The starting design was a 74-residue minibinder against a WH1 domain-containing protein from jawed vertebrates.

Target sequence: IESSICQARATVMIYDDGNKKWLPAGAGPQAFSRVQIYHNPTNNAFRIVGRKMQTDQQVVINCPIVRGLKYNQATANFHQWRDARQVWGLNFGSKEDAALFASGMAHALEVLNSMADAGKYVFGSRLEQQRLEQQERERQEQEQQEREKQERERLERERQAAAGQEAL

Starting binder: MLKITVEIQDVEVSEELLERIIARAKEFMEEDGKTSALIAINPDPDDEDDLFVFVNILLGELQNGIYSDRFSLN

In silico complex, binder last:
Amino acid sequence: IESSICQARATVMIYDDGNKKWLPAGAGPQAFSRVQIYHNPTNNAFRIVGRKMQTDQQVVINCPIVRGLKYNQATANFHQWRDARQVWGLNFGSKEDAALFASGMAHALEVLNSMADAGKYVFGSRLEQQRLEQQERERQEQEQQEREKQERERLERERQAAAGQEAL
Amino acid sequence: MLKITVEIQDVEVSEELLERIIARAKEFMEEDGKTSALIAINPDPDDEDDLFVFVNILLGELQNGIYSDRFSLN
């Protein structure tokens, strides 16, 4: 079962290279869509799905995110990318939504890139995680030992203070 | 009166090329002198020798059209 990892509001656009113009995706008048990134944990697939918000909820984009996709933030409010069929654009309603969606795209692409590297380096990635976990355990042990050393030193100073009856 | 704002990201654009880009944006405007436009100039993510130029044409505060075109850096 797919889950949404982020959502944002944007007008979904398609580039008409013949007229050099961006046109609203879908039938009917231009409208905002709720655009979401869905993740399928079964196969680690991601896709962009956009539905018009206040109309028939028409699906205006259903675009898989593939490894190597070049996501271009052309302006703070307009982002674009290309797939095999079309050049897609998102005209966000706010810079906040644009930034949120860009972060979701970056996460999806990072996961997909890691899967490709993991196909070559699954063994190495697991060893690296084990090394990091062991390093963290060693650091915690060092911190505990330092605390124990400081506590022993504090107790020794207290013993010396008590024994310092000669200094009265 | 035309108001044109140009944003350039991650690329150097010669004065000669910038003039060509602005001239192309004016063709998209097809307006007298009363329209504003934002031109965003970025490298084409799919071709490092090209620019993919985004032109957002405004009529007052309303969007009047969104265009793009490709320009060669060479």

All structures and binding outcomes described here were computed, not measured.

The binder's fourth strand lay along the target, with I66 and S68 making backbone hydrogen bonds to target Y15, K20 and W22. From its third strand, F52 and F54 covered a patch including target W22, A74 and F78, while its loop residue D46 formed a salt bridge with target R82. Each variant edited the parent sequence, meaning the best binder so far.

## Variant 1

A40→S/N42→M/S68→A changed two second-strand residues that grazed the area around target A74, and a serine that hydrogen-bonded to target W22. Predicted binding was much weaker, and no reliable pose emerged. Losing the serine hydroxyl may have mattered, but the three edits could not be separated.

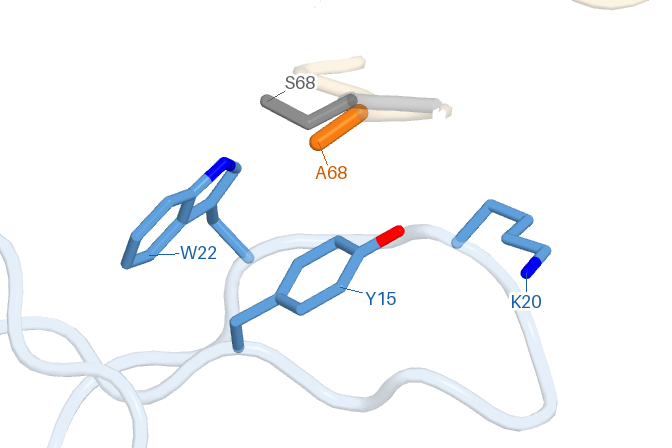
S68→A is overlaid on the parent's pose, with the old side chain gray, the new one orange, and target Y15, K20 and W22 blue. These views use one predicted model apiece and draw its polar contacts as dashes; the text follows the consensus of the predictions, so the two can differ.

## Variant 2

In P45→Q/Y67→R/S68→F, the loop proline had rested on target K70 and N72, the tyrosine on target K20 and K21, and the serine on target Y15 and W22. The variant came out far behind in the prediction. Its placement was uncertain; arginine may have repelled the lysines, or phenylalanine crowded the strand pairing.

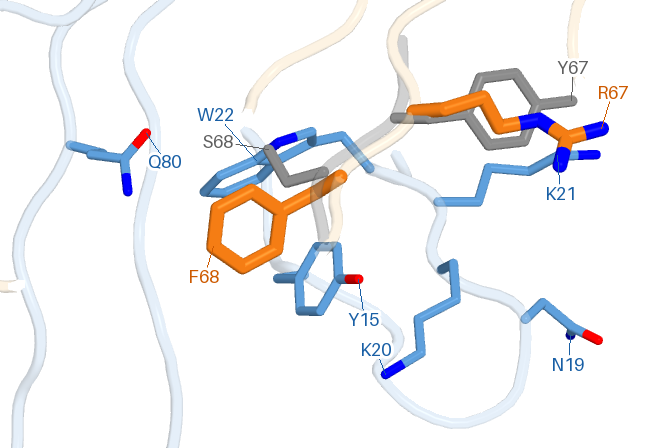
S68→F and Y67→R are shown with target Y15, K20, K21 and W22.

## Variant 3

P45→I/F52→Y/F54→Y replaced the proline beside target K70 and added hydroxyls to two rings. Binder F52 had contacted target Y15, W22 and Q80, and binder F54 target A74, T75 and F78. By the model, this variant was far less likely to bind. No dependable pose showed why, though burying hydroxyls without partners can be costly.

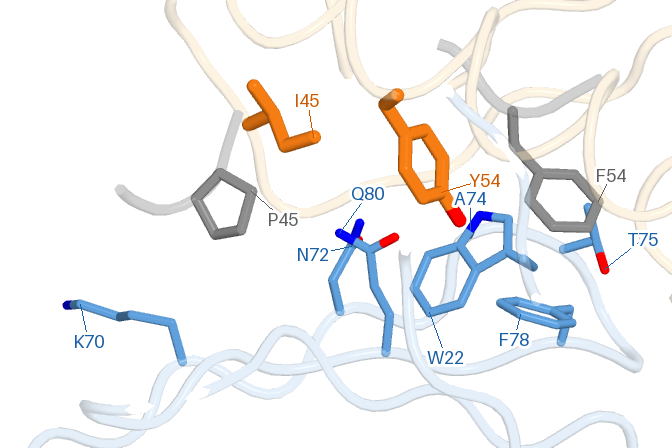
F54→Y and P45→I are overlaid on the parent's pose near target K70, N72, A74 and F78.

## Variant 4

S68→I altered only the fourth-strand serine lying against target Y15 and W22. The edit was computed to be strongly unfavorable, and the binder found no settled position. Isoleucine is larger and has no hydroxyl, so crowding, loss of the hydrogen bond to target W22, or both were plausible causes.

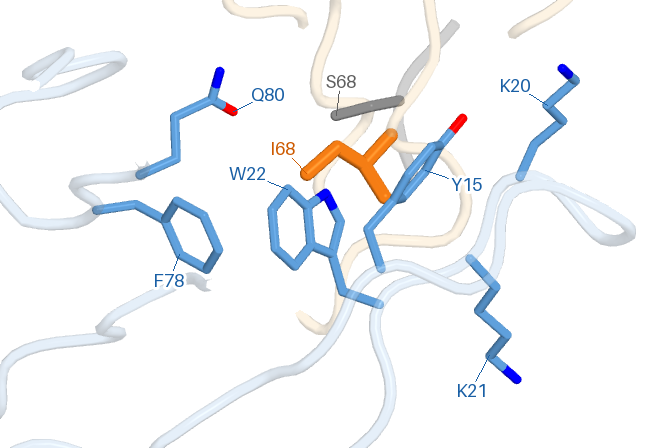
S68→I is placed on the parent's pose among target Y15, K20, W22 and F78.

## Variant 5

F52→M/I66→T/S68→W replaced three residues that all touched target W22, with the isoleucine also reaching target F78. The result was expected to be a much weaker binder. Binder T66 and W68 kept their backbone bonds, but none of the three new side chains held against target W22. The pose shifted, and binder F54 left target A74 and T75. Strand pairing alone appeared insufficient.

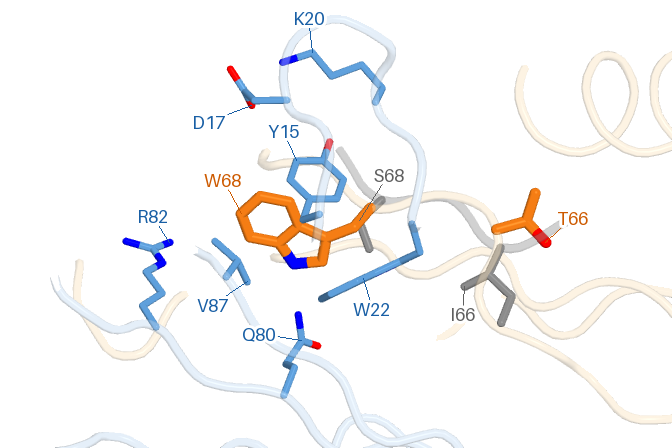
S68→W and I66→T appear with target Y15, K20, W22 and Q80.

## Variant 6

A40→R/P45→Y/S68→L enlarged the alanine near target A74 and T75, the proline on target K70 and N72, and the serine on target Y15 and W22. Predicted binding was far weaker. With no trustworthy pose, excess bulk was only a possible explanation.

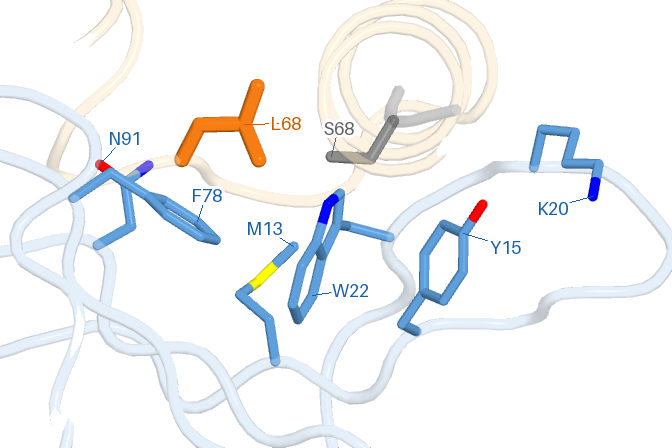
S68→L is overlaid on the parent's pose beside target Y15, K20 and W22.

## Variant 7

S68→T added a methyl group to the serine that sat against target Y15 and hydrogen-bonded to target W22. It came out ahead in the prediction and became the parent sequence.

Threonine kept all the serine's contacts while the pose shifted. Binder N56 now touched target A74 and hydrogen-bonded to target Q80, and binder Q63 gained a backbone hydrogen bond with target N91. Meanwhile, binder F52 left target Y15 and W22. The hydroxyl probably preserved the anchor while the methyl encouraged a better seating.

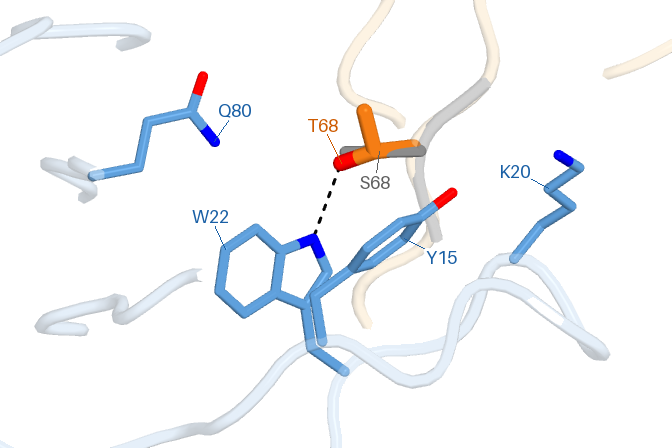
S68→T is shown with target Y15, K20, W22 and Q80.

## Variant 8

P45→I/L58→V/D69→N changed a proline that now only brushed target K70 and N72, a leucine just reaching target T75 and F78, and an aspartate against target K20. The model made this variant much less likely to bind than the new parent. It gave no clear pose. Losing the loop's rigidity or the negative charge beside the lysine could have contributed.

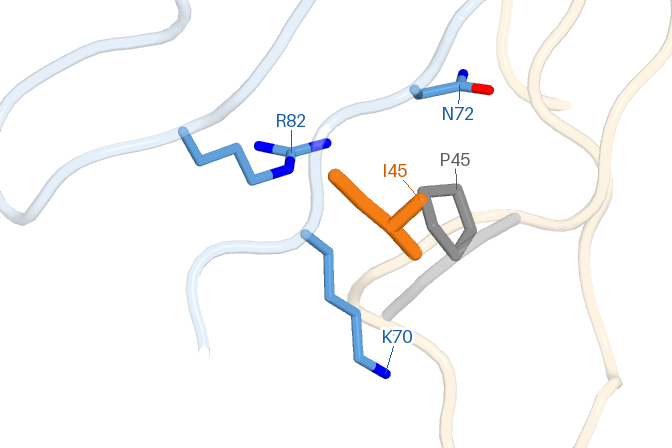
P45→I appears beside target K70, N72 and R82.

## Variant 9

I22→V/I57→Y/T68→G altered two isoleucines with no lasting target contact and removed the side chain lying on target Y15 and W22. The combination was computed to be highly unfavorable and could not be placed reliably. Glycine lacks the hydroxyl and tends to destabilize strands, although the other edits might also have disturbed the binder's fold.

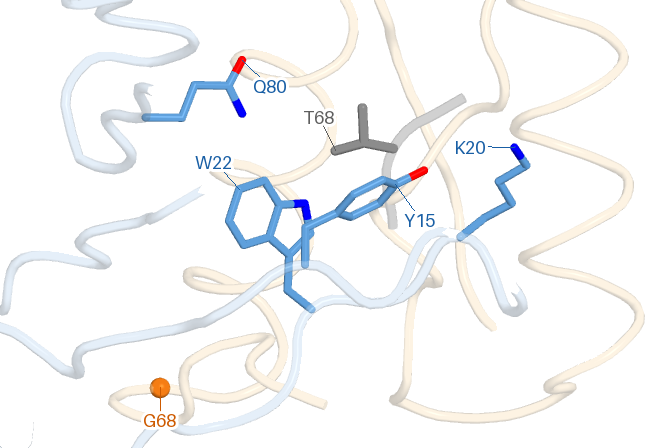
T68→G is laid onto the parent's pose with target Y15, K20, W22 and Q80.

## Variant 10

D46→L put a hydrophobic side chain in place of the loop aspartate paired with target R82. This variant fell far behind in the prediction, with no convincing pose. Leucine offers arginine neither a countercharge nor a side-chain hydrogen bond, which suggested that the salt bridge helped hold the binder in place.

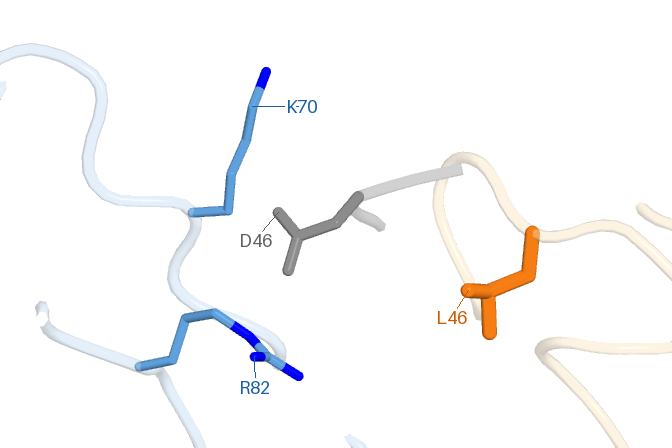
D46→L is overlaid on the parent's pose near target K70 and R82.

## Variant 11

N42→M/F54→W/G65→E edited three strands. The asparagine had skimmed target A74, the phenylalanine by now only grazed target Q80 and R82, and the glycine had no consistent contact. Predicted binding was stronger, and all three edits entered the parent sequence.

Binder M42 settled against target A74, binder W54 hydrogen-bonded to target Q80, and binder E65 formed a salt bridge with target K21. Binder P45 also gained a backbone hydrogen bond with target K70. Each edit plausibly suited its partner, offering a nonpolar surface, a ring NH or an opposite charge, but none was tested alone.

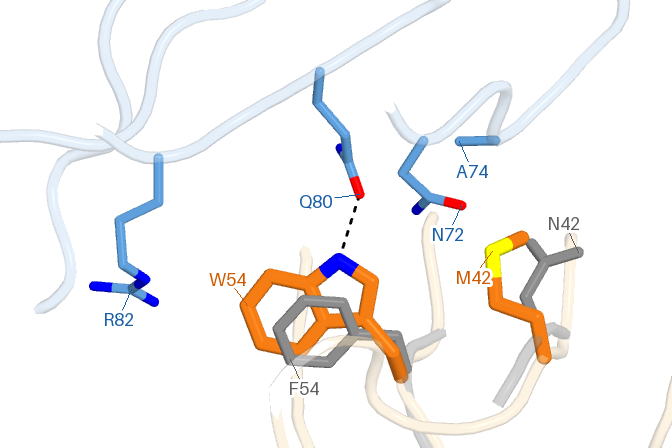
F54→W and N42→M are shown with target N72, A74, Q80 and R82.

## Variant 12

A40→V/L58→H/I66→A changed the alanine near target A74, the leucine on target T75 and F78, and the isoleucine spanning target W22, F78 and N91. A much weaker binder was expected. Binder V40 and H58 kept similar contacts, whereas A66 held only target W22. Binder L38 and Q63 also lost contacts. Reduced hydrophobic cover at position 66 was a likely contributor, though unproven.

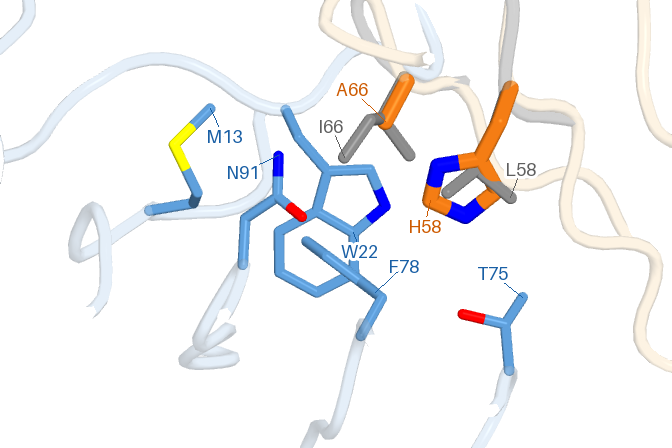
I66→A and L58→H appear with target W22, T75, F78 and N91.

## Variant 13

I22→V/A40→S/T68→A combined edits to a helix residue without steady target contact, the alanine bordering target A74 and T75, and the threonine bonded to target W22. By the model, binding was far less likely. No firm pose resulted; the missing hydroxyl at binder position 68 was again one candidate cause.

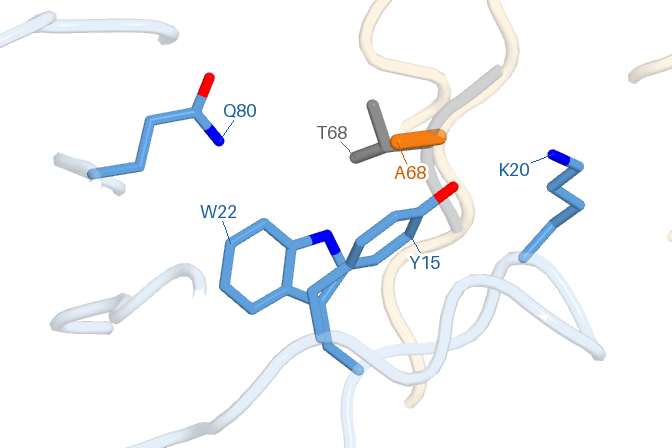
T68→A is placed on the parent's pose beside target Y15, K20 and W22.

## Variant 14

N64→D introduced a charge at a fourth-strand position in faint contact with target M13, Q30 and N91. Predicted binding was about the same, and the parent sequence was kept. Aspartate touched those uncharged residues just as lightly, so it probably had little to gain or lose.

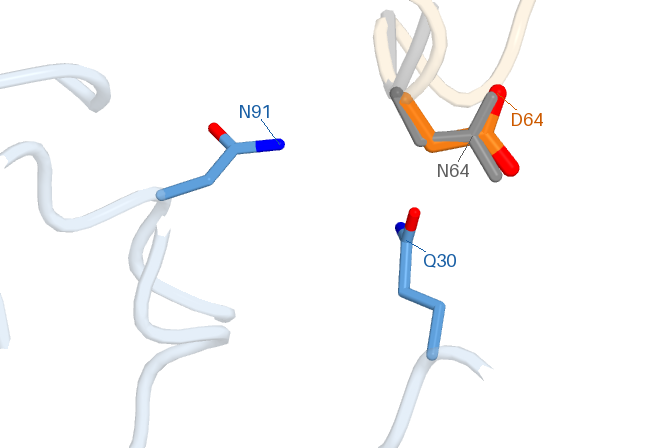
N64→D is shown near target Q30 and N91.

## Variant 15

A40→S, on its own, added a hydroxyl where alanine lightly met target A74 and T75. It was computed to be very unfavorable and left the pose unresolved. Such sparse contacts did not explain the result, though serine may have put a polar group in a sheltered spot. Variants 1 and 13 shared this edit, so their outcomes could not be pinned on alanine at binder position 68.

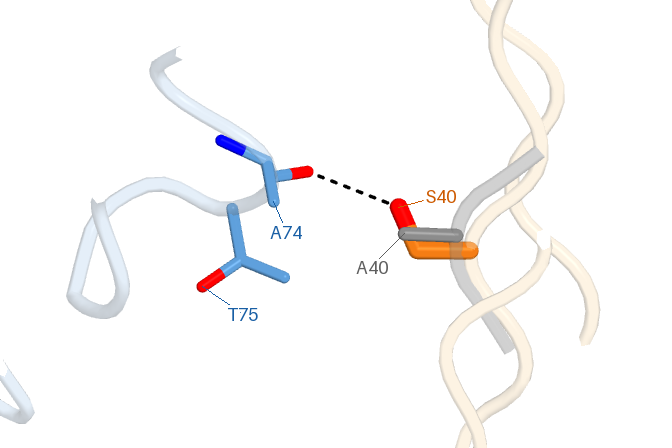
A40→S appears beside target A74 and T75.

## Variant 16

D46→E/N56→Q/L58→Y enlarged the aspartate paired with target R82, the asparagine contacting target A74 and Q80, and the leucine on target T75 and F78. The variant came out behind in the prediction.

Binder E46 kept the salt bridge, Y58 kept the leucine's contacts, and Q56 hydrogen-bonded to target W22 and Q80. Despite further gains along the fourth strand, binder W54 and P45 lost their hydrogen bonds, and binder I66 left target N91. The longer side chains may have traded well-placed contacts for less useful ones.

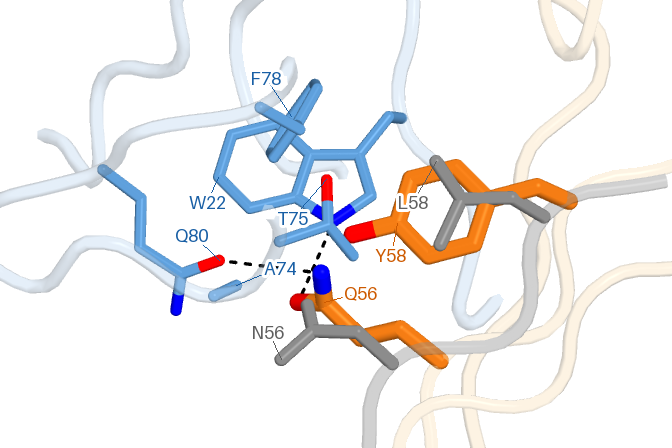
N56→Q and L58→Y are shown with target W22, T75, F78 and Q80.

## Variant 17

D46→N/L58→E/Q63→F neutralized the partner of target R82, charged the position on target T75 and F78, and replaced the loop glutamine bonded to target N91. Predicted binding was much weaker. Binder N46 made a hydrogen bond in place of the salt bridge, binder E58 bonded to target T75 but left target F78, and binder F63 found no stable partner. Any of these losses could have contributed.

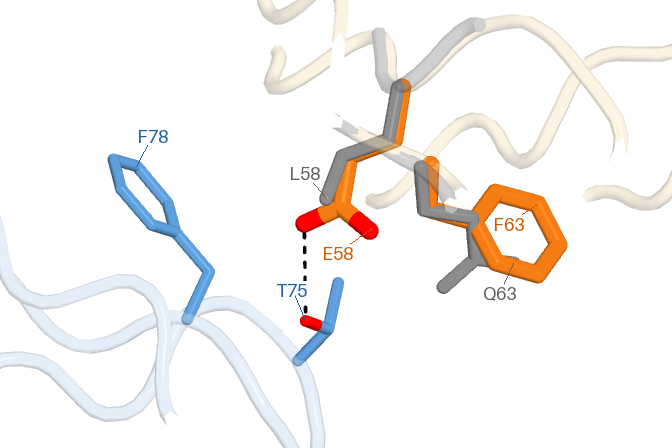
L58→E and Q63→F appear with target T75 and F78.

## The resulting design

The best design was variant 11, carrying N42→M/F54→W/G65→E/S68→T relative to the start. It came out far ahead of the starting design in the prediction, with a confidently modelled interface.

Final binder: MLKITVEIQDVEVSEELLERIIARAKEFMEEDGKTSALIAIMPDPDDEDDLFVWVNILLGELQNEIYTDRFSLN

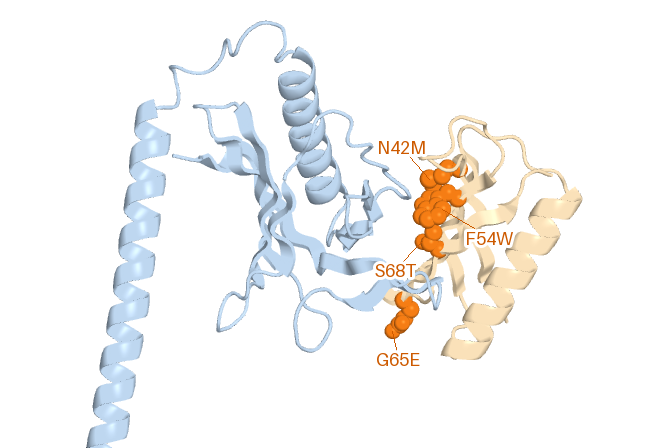
The whole final complex shows the target in pale blue, the binder in pale orange, and the side chains changed from the start as orange spheres.

The predictions favored a binder strand paired with target K20 and W22, with a small hydroxyl-bearing side chain at binder position 68. Threonine did best and serine next. Isoleucine alone was strongly disfavored there, as was every combination carrying another replacement.

They also favored an acid at binder position 46, facing target R82, and alanine over serine at position 40. Combined edits gave less direct support for hydrophobic binder residues L58 and I66 over target F78, binder M42 on target A74, binder W54 and N56 bonding to target Q80, and binder E65 opposite target K21. Binder position 64 accepted either asparagine or aspartate.

By the model, the changes to avoid were adding much bulk or dropping the hydroxyl at binder position 68, removing the charge at 46, and thinning the packing over target W22 and F78. Every variant replacing binder P45 also fell far behind in the prediction, although that position was never edited alone.